The target is a tetratricopeptide repeat protein from Gammaproteobacteria.

Target sequence: MALIENLEAMLAQGKDSAMLRFGLGSAYFNERRYDEAIPHLRHCLTLDSGYTAAYKLLGRSLQKQGQPEEAYDVLQIGLEKALASGDKQIEREIRTFLKKNEA

Starting antibody Fv, with heavy (H:) and light (L:) chains each numbered sequentially and target residues left unprefixed: VH: QVHLEESGGGLVKPGGSLRLSCVASGFNFDDSSMSWIRQAPGKGLEWLSYIYGPGGSVSNADSMKGRFTISRDNARSSLYLQVHSLRVEDTAVYYCARKDVIPLRPSDESEHWGQGTLVTVSS VL: QSALTQPPSASGTPGQRVTISCSGSSSIIGRSPVHWYQQLPGTAPKLLIYSDNIRLSGVPDRFSGSRSGTSASLAISGLRSEDEADYYCAAFESSTRIRVFGTGTKVTVL

Computed backbone of the complex, before any changes:
Amino acid sequence: MALIENLEAMLAQGKDSAMLRFGLGSAYFNERRYDEAIPHLRHCLTLDSGYTAAYKLLGRSLQKQGQPEEAYDVLQIGLEKALASGDKQIEREIRTFLKKNEA
Amino acid sequence: QVHLEESGGGLVKPGGSLRLSCVASGFNFDDSSMSWIRQAPGKGLEWLSYIYGPGGSVSNADSMKGRFTISRDNARSSLYLQVHSLRVEDTAVYYCARKDVIPLRPSDESEHWGQGTLVTVSS
Amino acid sequence: QSALTQPPSASGTPGQRVTISCSGSSSIIGRSPVHWYQQLPGTAPKLLIYSDNIRLSGVPDRFSGSRSGTSASLAISGLRSEDEADYYCAAFESSTRIRVFGTGTKVTVL
């Protein structure tokens, strides 16, 4: 709770960056507040389209919010980005989430 | 401003082949989901295929099995549909479409469609 | 056949409310939000309602959508002659990972 309040205060001061947006998205995600995580994770990706961890969390948040189509889209792009950057950990985690998108 | 322009349609005999093209501009093509949709004259819409990201992961409708191949060339901002073994029932307008995966607001969802290209399969 | 079924037609006079249903299985509509497309005569389809009830920019508020269980609905209040078009619902089919269209509804303004 104190973490989210601090990050929101930084955002209100105009310190809007990909890292701050990811921090907010991650903090909301960890509290299972997926509807609040999603806008910050989207904004993170508009500021830095190579932020592979944000694709991962955005996709999982969308799954939790009953948005399987958007989740699949986001996770597929995130997978391609992780493959291009050689990030094996993120690649593995995204592949796991893609399997969870099955009905 | 997003622009999608399909080409490569025309009259083809049954058993023939065509390559449909869609040239895109006004957005980050590499990060977009691209698709082909068709509509037979006087009929409903059929979503044929999606292709995702630079690596070209695909999702295909069952109707595409063995005869249609979707692909992309990111250097040319182009989407393709290779169609083989054409049948009369493949006669349709073929649309390409783009979906922005990361809109800031859902009400600004930018799904853009081209004008379509007509494929007529007739002997 | 299509996993999403719509009535083939609907009609109303100017000013009336018209509703269009979209029915599917629990594996499609039960698991995916429903989108709505408008296709005016001679034109490409246009996304109208996204994710059950979100109007895209420029879509009049007389268009509204809802989903409950295995059914979705598009309502057009204050019907106008320019609303005469074909309307399609669509939903994501997780098994094929592709969007599926409904059978389509022709709306006629009398």

Every structure and binding effect described here is computed, and none has been measured.

What happens when the first round changes L:tyrosine 50 to tryptophan, in the framework beside CDR-L2? Predicted affinity stays about level. The tyrosine lies against the target's Glu70 and hydrogen bonds to it, while tryptophan keeps only the packing. H:Val101 also loses its contact with Val74 and its backbone hydrogen bond to Arg42. The larger ring brings no net advantage, so the starting design remains the incumbent, the best so far.

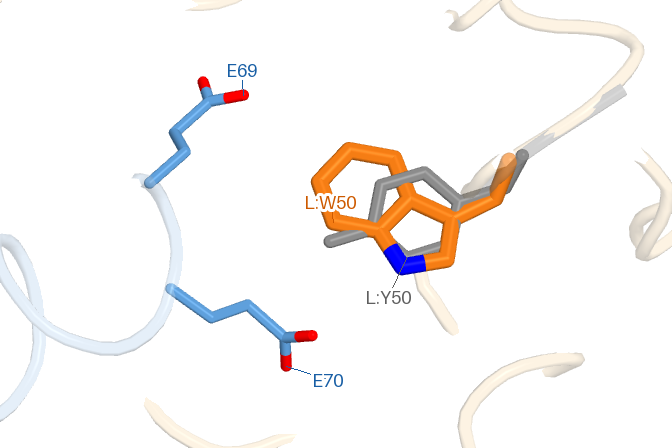
L:Tyrosine 50 to tryptophan near Glu69 and Glu70, with the old side chain gray, the new one orange and target residues blue. Throughout, dashed lines are the polar contacts of just the one model drawn; a bond that most other predictions lack is treated as absent in the text.

How does H:isoleucine 102 to threonine, in CDR-H3, fare? The prediction hardly moves, and the incumbent stays. Isoleucine rests on Arg42, Leu45 and Tyr55, whereas the smaller, more polar threonine finds no lasting partner. The salt bridge from H:Asp31 to Lys81 goes too, as do the H:Val101 contacts with Arg42 and Val74. Why these losses cost so little is unclear.

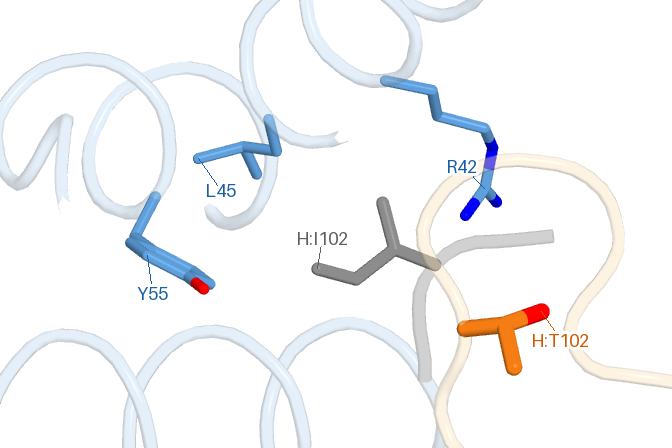
H:Isoleucine 102 to threonine, with Arg42, Leu45 and Tyr55.

What about L:phenylalanine 92 to leucine, in CDR-L3? It comes out behind in the prediction and is dropped. Both side chains pack against Pro68, Glu69 and Tyr72. Elsewhere, H:Tyr50 gains packing and a hydrogen bond with Asp73, while H:Val101 loses its bond to Arg42. Perhaps leucine covers this stretch of helix less well than a flat ring does.

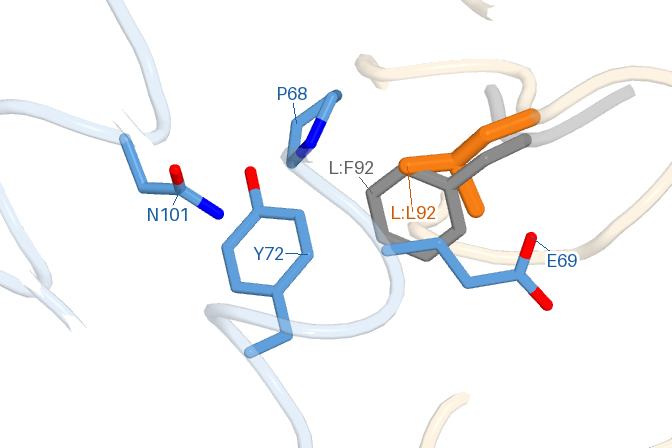
L:Phenylalanine 92 to leucine, with Pro68, Glu69, Tyr72 and Asn101.

Suppose we change L:phenylalanine 92 to aspartate? Predicted binding is much the same, and the incumbent holds. Aspartate makes no stable contact with the target, and the antibody adopts a different pose. The tie therefore compares different arrangements and does not show that a negative charge fits beside Glu69.

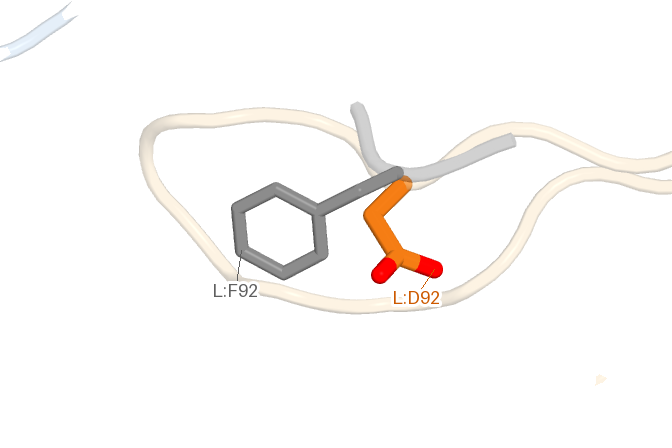
L:Phenylalanine 92 to aspartate, with the old binder laid onto the new pose and no target residue near enough to draw.

What follows from pairing H:serine 59 to tryptophan, in CDR-H2, with L:proline 33 to leucine, in CDR-L1? Predicted affinity is lower, so neither is kept. The serine grazes Tyr72, and the tryptophan merely grazes Gln76. Leucine stays at the fringe of Gly66 and Gln67 but loses proline's light touch on Pro68. The H:Gly56 backbone gains a hydrogen bond to Glu80, while those from L:Ser51 to Gln67 and H:Val101 to Arg42 disappear. The added bulk finds little to grip, though neither change can be blamed alone.

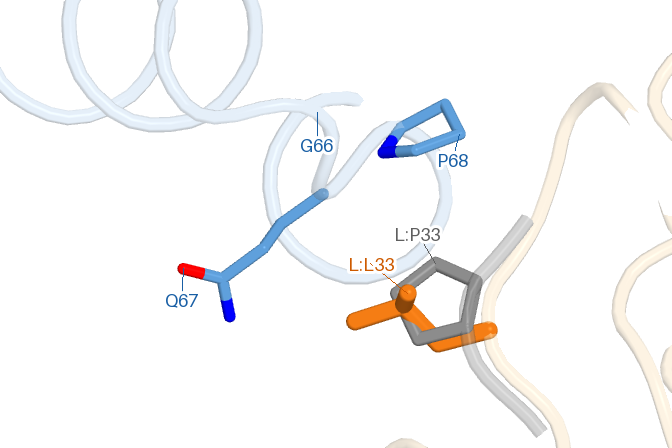
L:Proline 33 to leucine, with Gly66, Gln67 and Pro68.

Where does H:leucine 104 to phenylalanine, in CDR-H3, leave us? About even in the prediction, with the same incumbent. Leucine sits on His43 and Thr46; the ring lies against Arg42 and Glu70 instead, and H:Pro103 takes over at Thr46. The loop seems to trade one patch for a comparable one.

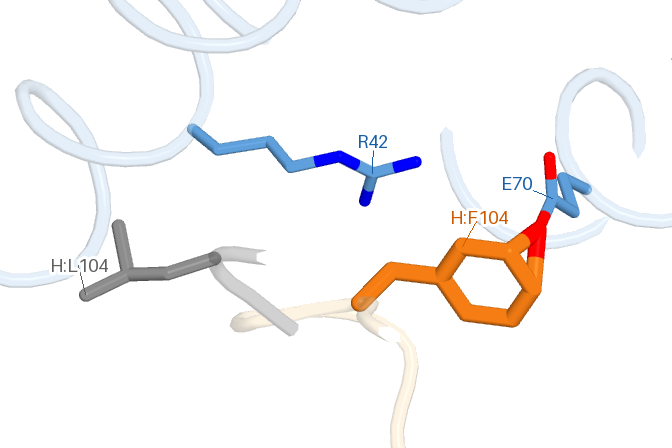
H:Leucine 104 to phenylalanine, with Arg42 and Glu70 and the old binder laid onto the new pose.

How does L:phenylalanine 92 to tyrosine compare? Predicted affinity is essentially unchanged, and the change is set aside. The ring still covers Pro68 and Glu69 but no longer packs on Tyr72, and its added hydroxyl finds no hydrogen bond with the target.

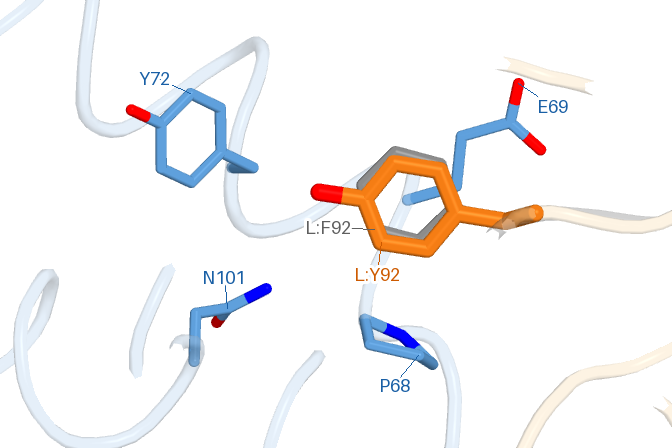
L:Phenylalanine 92 to tyrosine, with Pro68, Glu69, Tyr72 and Asn101.

And L:phenylalanine 92 to tryptophan? This is predicted to improve binding and becomes the incumbent. Tryptophan keeps Pro68, Glu69 and Tyr72 as partners. H:Tyr50 gains packing and a hydrogen bond with Asp73, while H:Lys99 loses its salt bridge there and H:Val101 its bond to Arg42. The same H:Tyr50 gain accompanied leucine, so it cannot by itself explain the result. More plausibly, in this pose the broad indole covers the patch better than the smaller side chains.

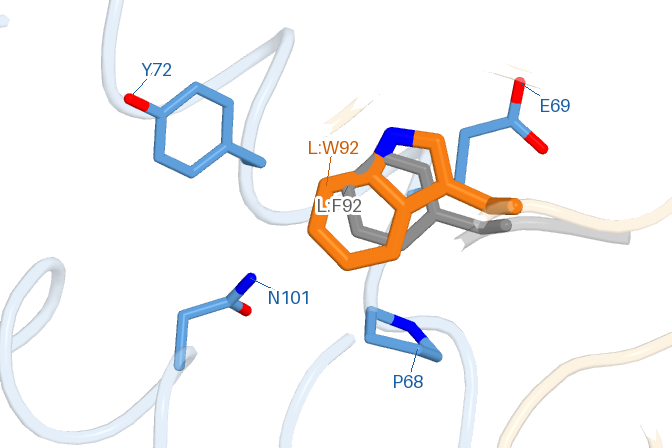
L:Phenylalanine 92 to tryptophan, with Pro68, Glu69, Tyr72 and Asn101.

What does L:arginine 31 to tryptophan do in CDR-L1? It falls far behind the incumbent in the prediction and is discarded. Arginine only brushes Pro68, Glu102 and Ala103, yet with tryptophan the complex cannot be placed reliably. Such faint contacts do not explain the drop, although positive charge may help near an acidic surface.

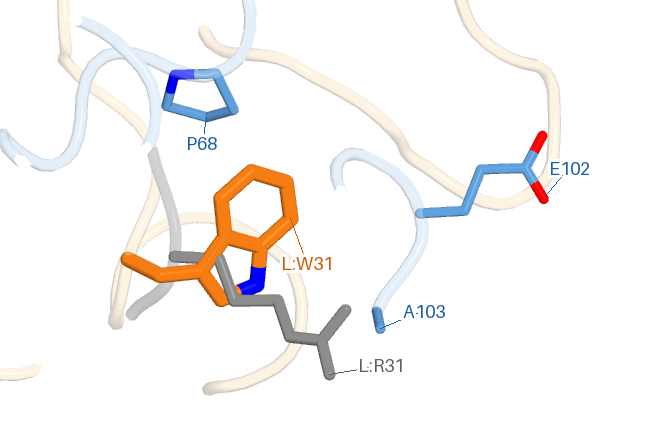
L:Arginine 31 to tryptophan, laid onto the earlier design's pose, with Pro68, Glu102 and Ala103.

How about L:arginine 99 to tyrosine, in CDR-L3? Predicted affinity is much lower, and arginine stays. It forms a salt bridge with Glu69, which a neutral tyrosine cannot reproduce. The variant has no trustworthy pose, so the importance of that charge pair is an inference.

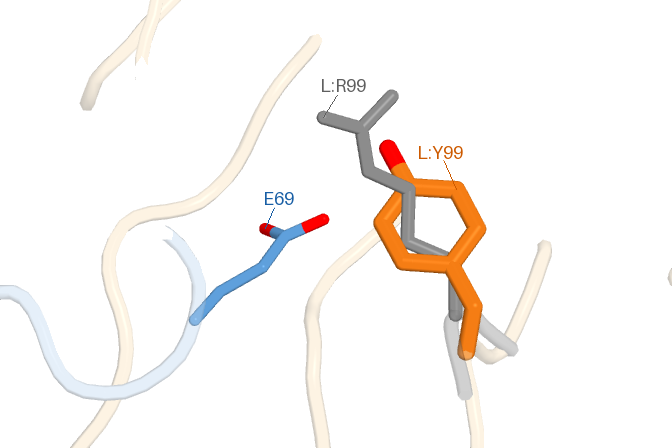
L:Arginine 99 to tyrosine, laid onto the earlier design's pose, with Glu69.

What if CDR-L3 takes both L:tryptophan 92 to lysine and L:arginine 97 to tyrosine? The pair is predicted to impair binding severely and is rejected. Lysine packs on Glu69, hydrogen bonds to its backbone and forms a salt bridge with Asp73, but gives up Pro68 and Tyr72. The new tyrosine keeps arginine's packing on Tyr72 and hydrogen bonds to Asn101, but loses the hydrogen bond to Tyr72 and the packing and salt bridge with Glu102.

Elsewhere, H:Lys99 regains Asp73 and H:Tyr52 reaches Ile77, while hydrogen bonds from H:Ser33 to Asp73 and L:Ser51 to Gln67 vanish. The new contacts apparently cannot replace the old, though the cost cannot be divided between the changes.

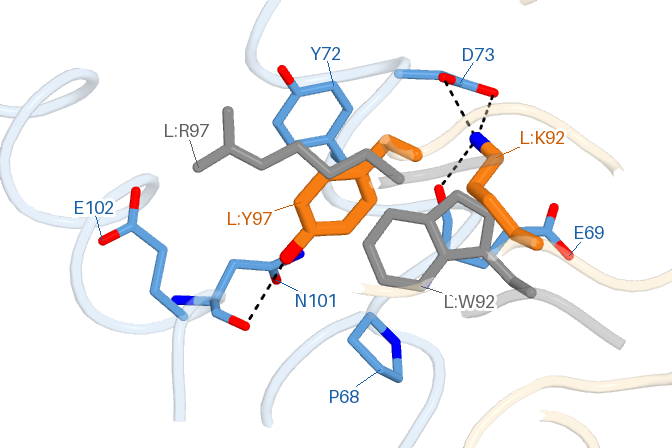
L:Tryptophan 92 to lysine and L:arginine 97 to tyrosine, with Pro68, Glu69, Tyr72, Asp73, Asn101 and Glu102.

What comes of H:lysine 99 to leucine, in CDR-H3? Predicted affinity is far lower, and the incumbent stands. Lysine is only in marginal contact with Glu69 and Asp73 in this incumbent, but the leucine variant yields no dependable pose. A positive charge between these carboxylates probably helps even without a close salt bridge.

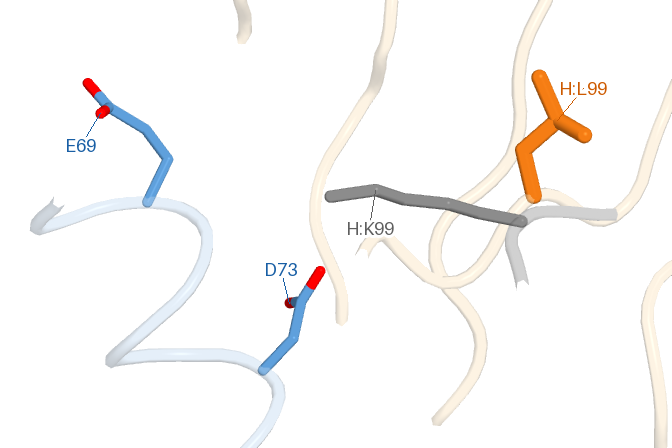
H:Lysine 99 to leucine, with Glu69 and Asp73.

How do H:tyrosine 50 to histidine, in CDR-H2, and H:proline 103 to valine, in CDR-H3, fare together? They come out ahead in the prediction, and both join L:Trp92 in the new incumbent. Histidine keeps the hydrogen bond to Asp73 without tyrosine's packing. Valine only skims Arg42, losing the backbone hydrogen bond present with proline. These contacts do not explain the gain. A compact polar ring may suit Asp73, or the loop may settle better without proline, but neither change is tested alone.

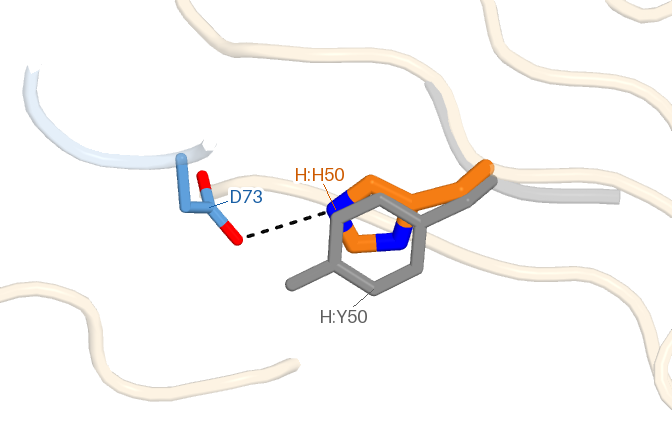
H:Tyrosine 50 to histidine, with Asp73.

What is the effect of H:serine 57 to phenylalanine, in CDR-H2? The prediction is a near tie, so serine remains. Its hydrogen bond to Gln76 gives way to ring packing on Gln76, Leu79 and Glu80, and the backbones of H:Gly55 and H:Gly56 now bond to Glu80. A busier interface need not score as a stronger one.

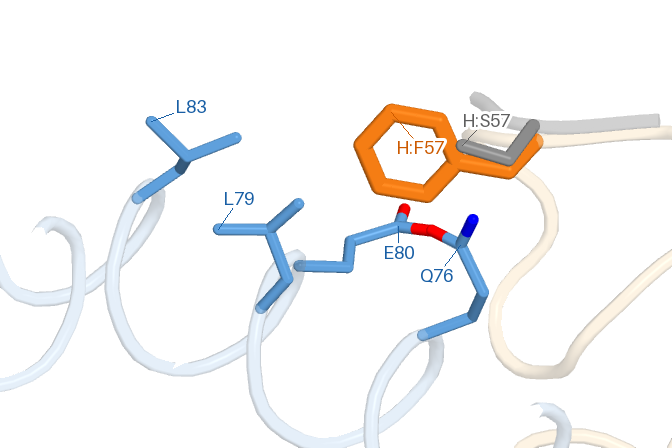
H:Serine 57 to phenylalanine, with Gln76, Leu79, Glu80 and Leu83.

Suppose H:valine 101 to tryptophan, in CDR-H3, accompanies L:arginine 99 to tyrosine? The design lands far behind in the prediction and is not kept. Valine nestles against Asp73, Val74 and Ile77. Tryptophan leaves the hydrophobic pair, packing on Glu70 and Asp73 while its backbone bonds to Arg42. Tyrosine rests on Glu69 without arginine's salt bridge. That change alone already caused a large predicted drop, so the tryptophan's own effect is uncertain.

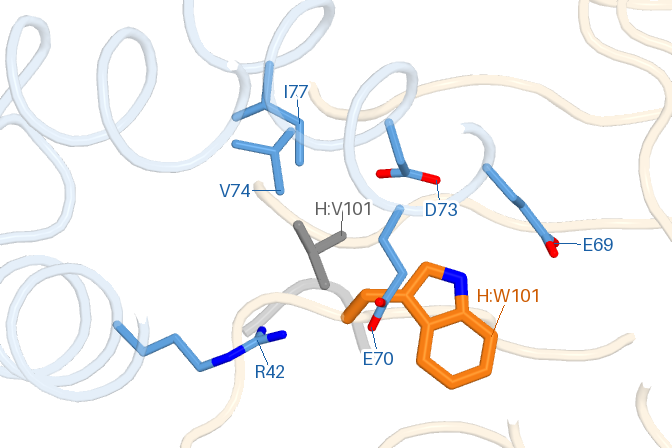
H:Valine 101 to tryptophan, with Arg42, Glu69, Glu70, Asp73, Val74 and Ile77.

What about H:valine 103 to methionine? Predicted binding holds steady, and valine stays. A glancing contact with Arg42 becomes one with Thr46, and L:Arg31 gains a hydrogen bond to the backbone of Ala103. Neither side chain engages the target much, which may explain the indifference.

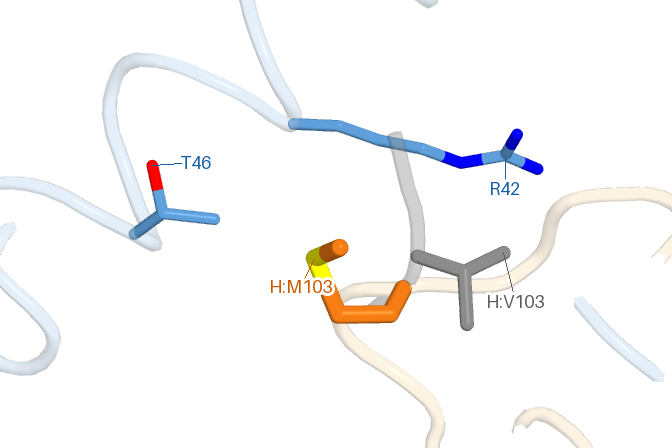
H:Valine 103 to methionine, with Arg42 and Thr46.

What happens with H:lysine 99 to tyrosine plus L:arginine 97 to leucine? Together they are predicted to impair binding greatly, and the incumbent is retained. Its lysine forms salt bridges with Glu69 and Asp73, while the arginine pairs with Glu102 and both packs on and hydrogen bonds to Tyr72. With both neutralized, no reliable pose emerges. This fits a need for positive charge without showing which loss matters more.

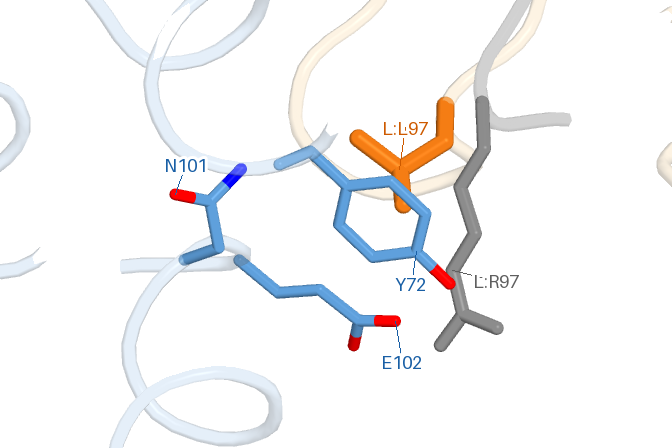
L:Arginine 97 to leucine, laid onto the earlier design's pose, with Tyr72, Asn101 and Glu102.

How does H:glycine 55 to arginine, in CDR-H2, turn out? Predicted affinity barely shifts, and glycine stays. Both residues just brush Glu80, with no salt bridge forming, while L:Arg31 picks up a hydrogen bond to the Ala103 backbone. Placing a positive charge near an acid is apparently not enough.

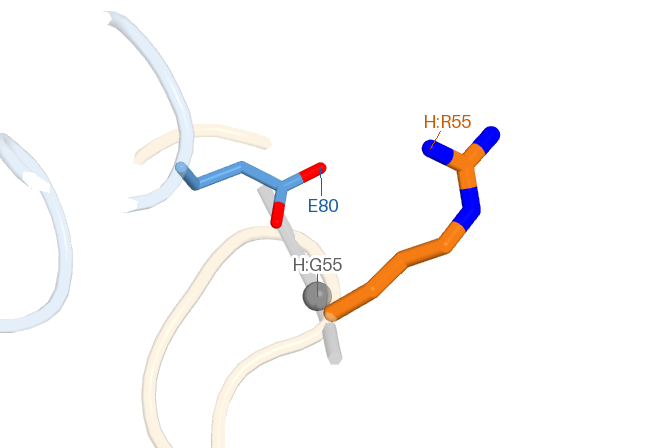
H:Glycine 55 to arginine, with Glu80.

The best design overall carries L:phenylalanine 92 to tryptophan, H:tyrosine 50 to histidine and H:proline 103 to valine. It comes out far ahead of the start in the prediction, with a confidently modelled interface.

Final sequence: VH: QVHLEESGGGLVKPGGSLRLSCVASGFNFDDSSMSWIRQAPGKGLEWLSHIYGPGGSVSNADSMKGRFTISRDNARSSLYLQVHSLRVEDTAVYYCARKDVIVLRPSDESEHWGQGTLVTVSS VL: QSALTQPPSASGTPGQRVTISCSGSSSIIGRSPVHWYQQLPGTAPKLLIYSDNIRLSGVPDRFSGSRSGTSASLAISGLRSEDEADYYCAAWESSTRIRVFGTGTKVTVL

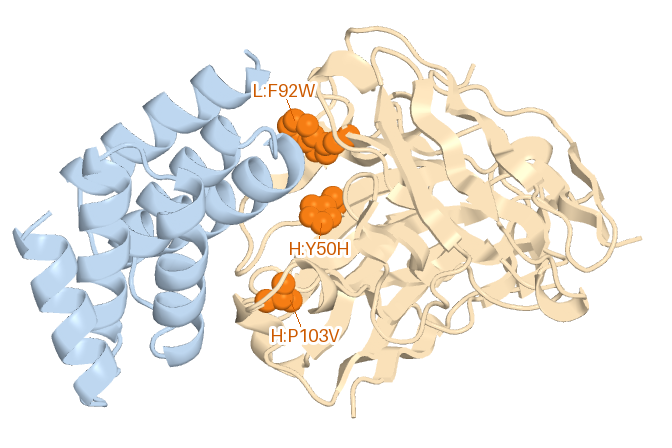
The whole final complex, with the target pale blue, the binder pale orange and side chains that differ from the start as orange spheres.

So what does this target want? The predictions favor positive and hydrogen-bonding side chains along its acidic helix. L:Arg99 and H:Lys99 pair with Glu69, the lysine also reaches Asp73, and L:Arg97 links Tyr72 and Glu102. Hydrogen bonds run from H:His50 and H:Ser33 to Asp73, L:His35 to Glu69, L:Tyr50 to Glu70 and L:Ser51 to Gln67, while H:Asp31 meets Lys81.

For packing, they favor a broad aromatic at L:92 over Pro68, Glu69 and Tyr72. H:Tyr52 lies along Tyr72, Asp73 and Gln76, and the compact H:Val101 covers Val74 and Ile77. Positions H:55, H:57 and H:102 to H:104 tolerate the alternatives tried, with no clear gain from any single change.

Above all, the predictions argue against replacing H:Lys99, L:Arg99, L:Arg97 or L:Arg31 with neutral hydrophobic or aromatic residues, although L:Arg97 is only changed in pairs. Extra bulk or charge at the rim earns nothing in the rounds that try it.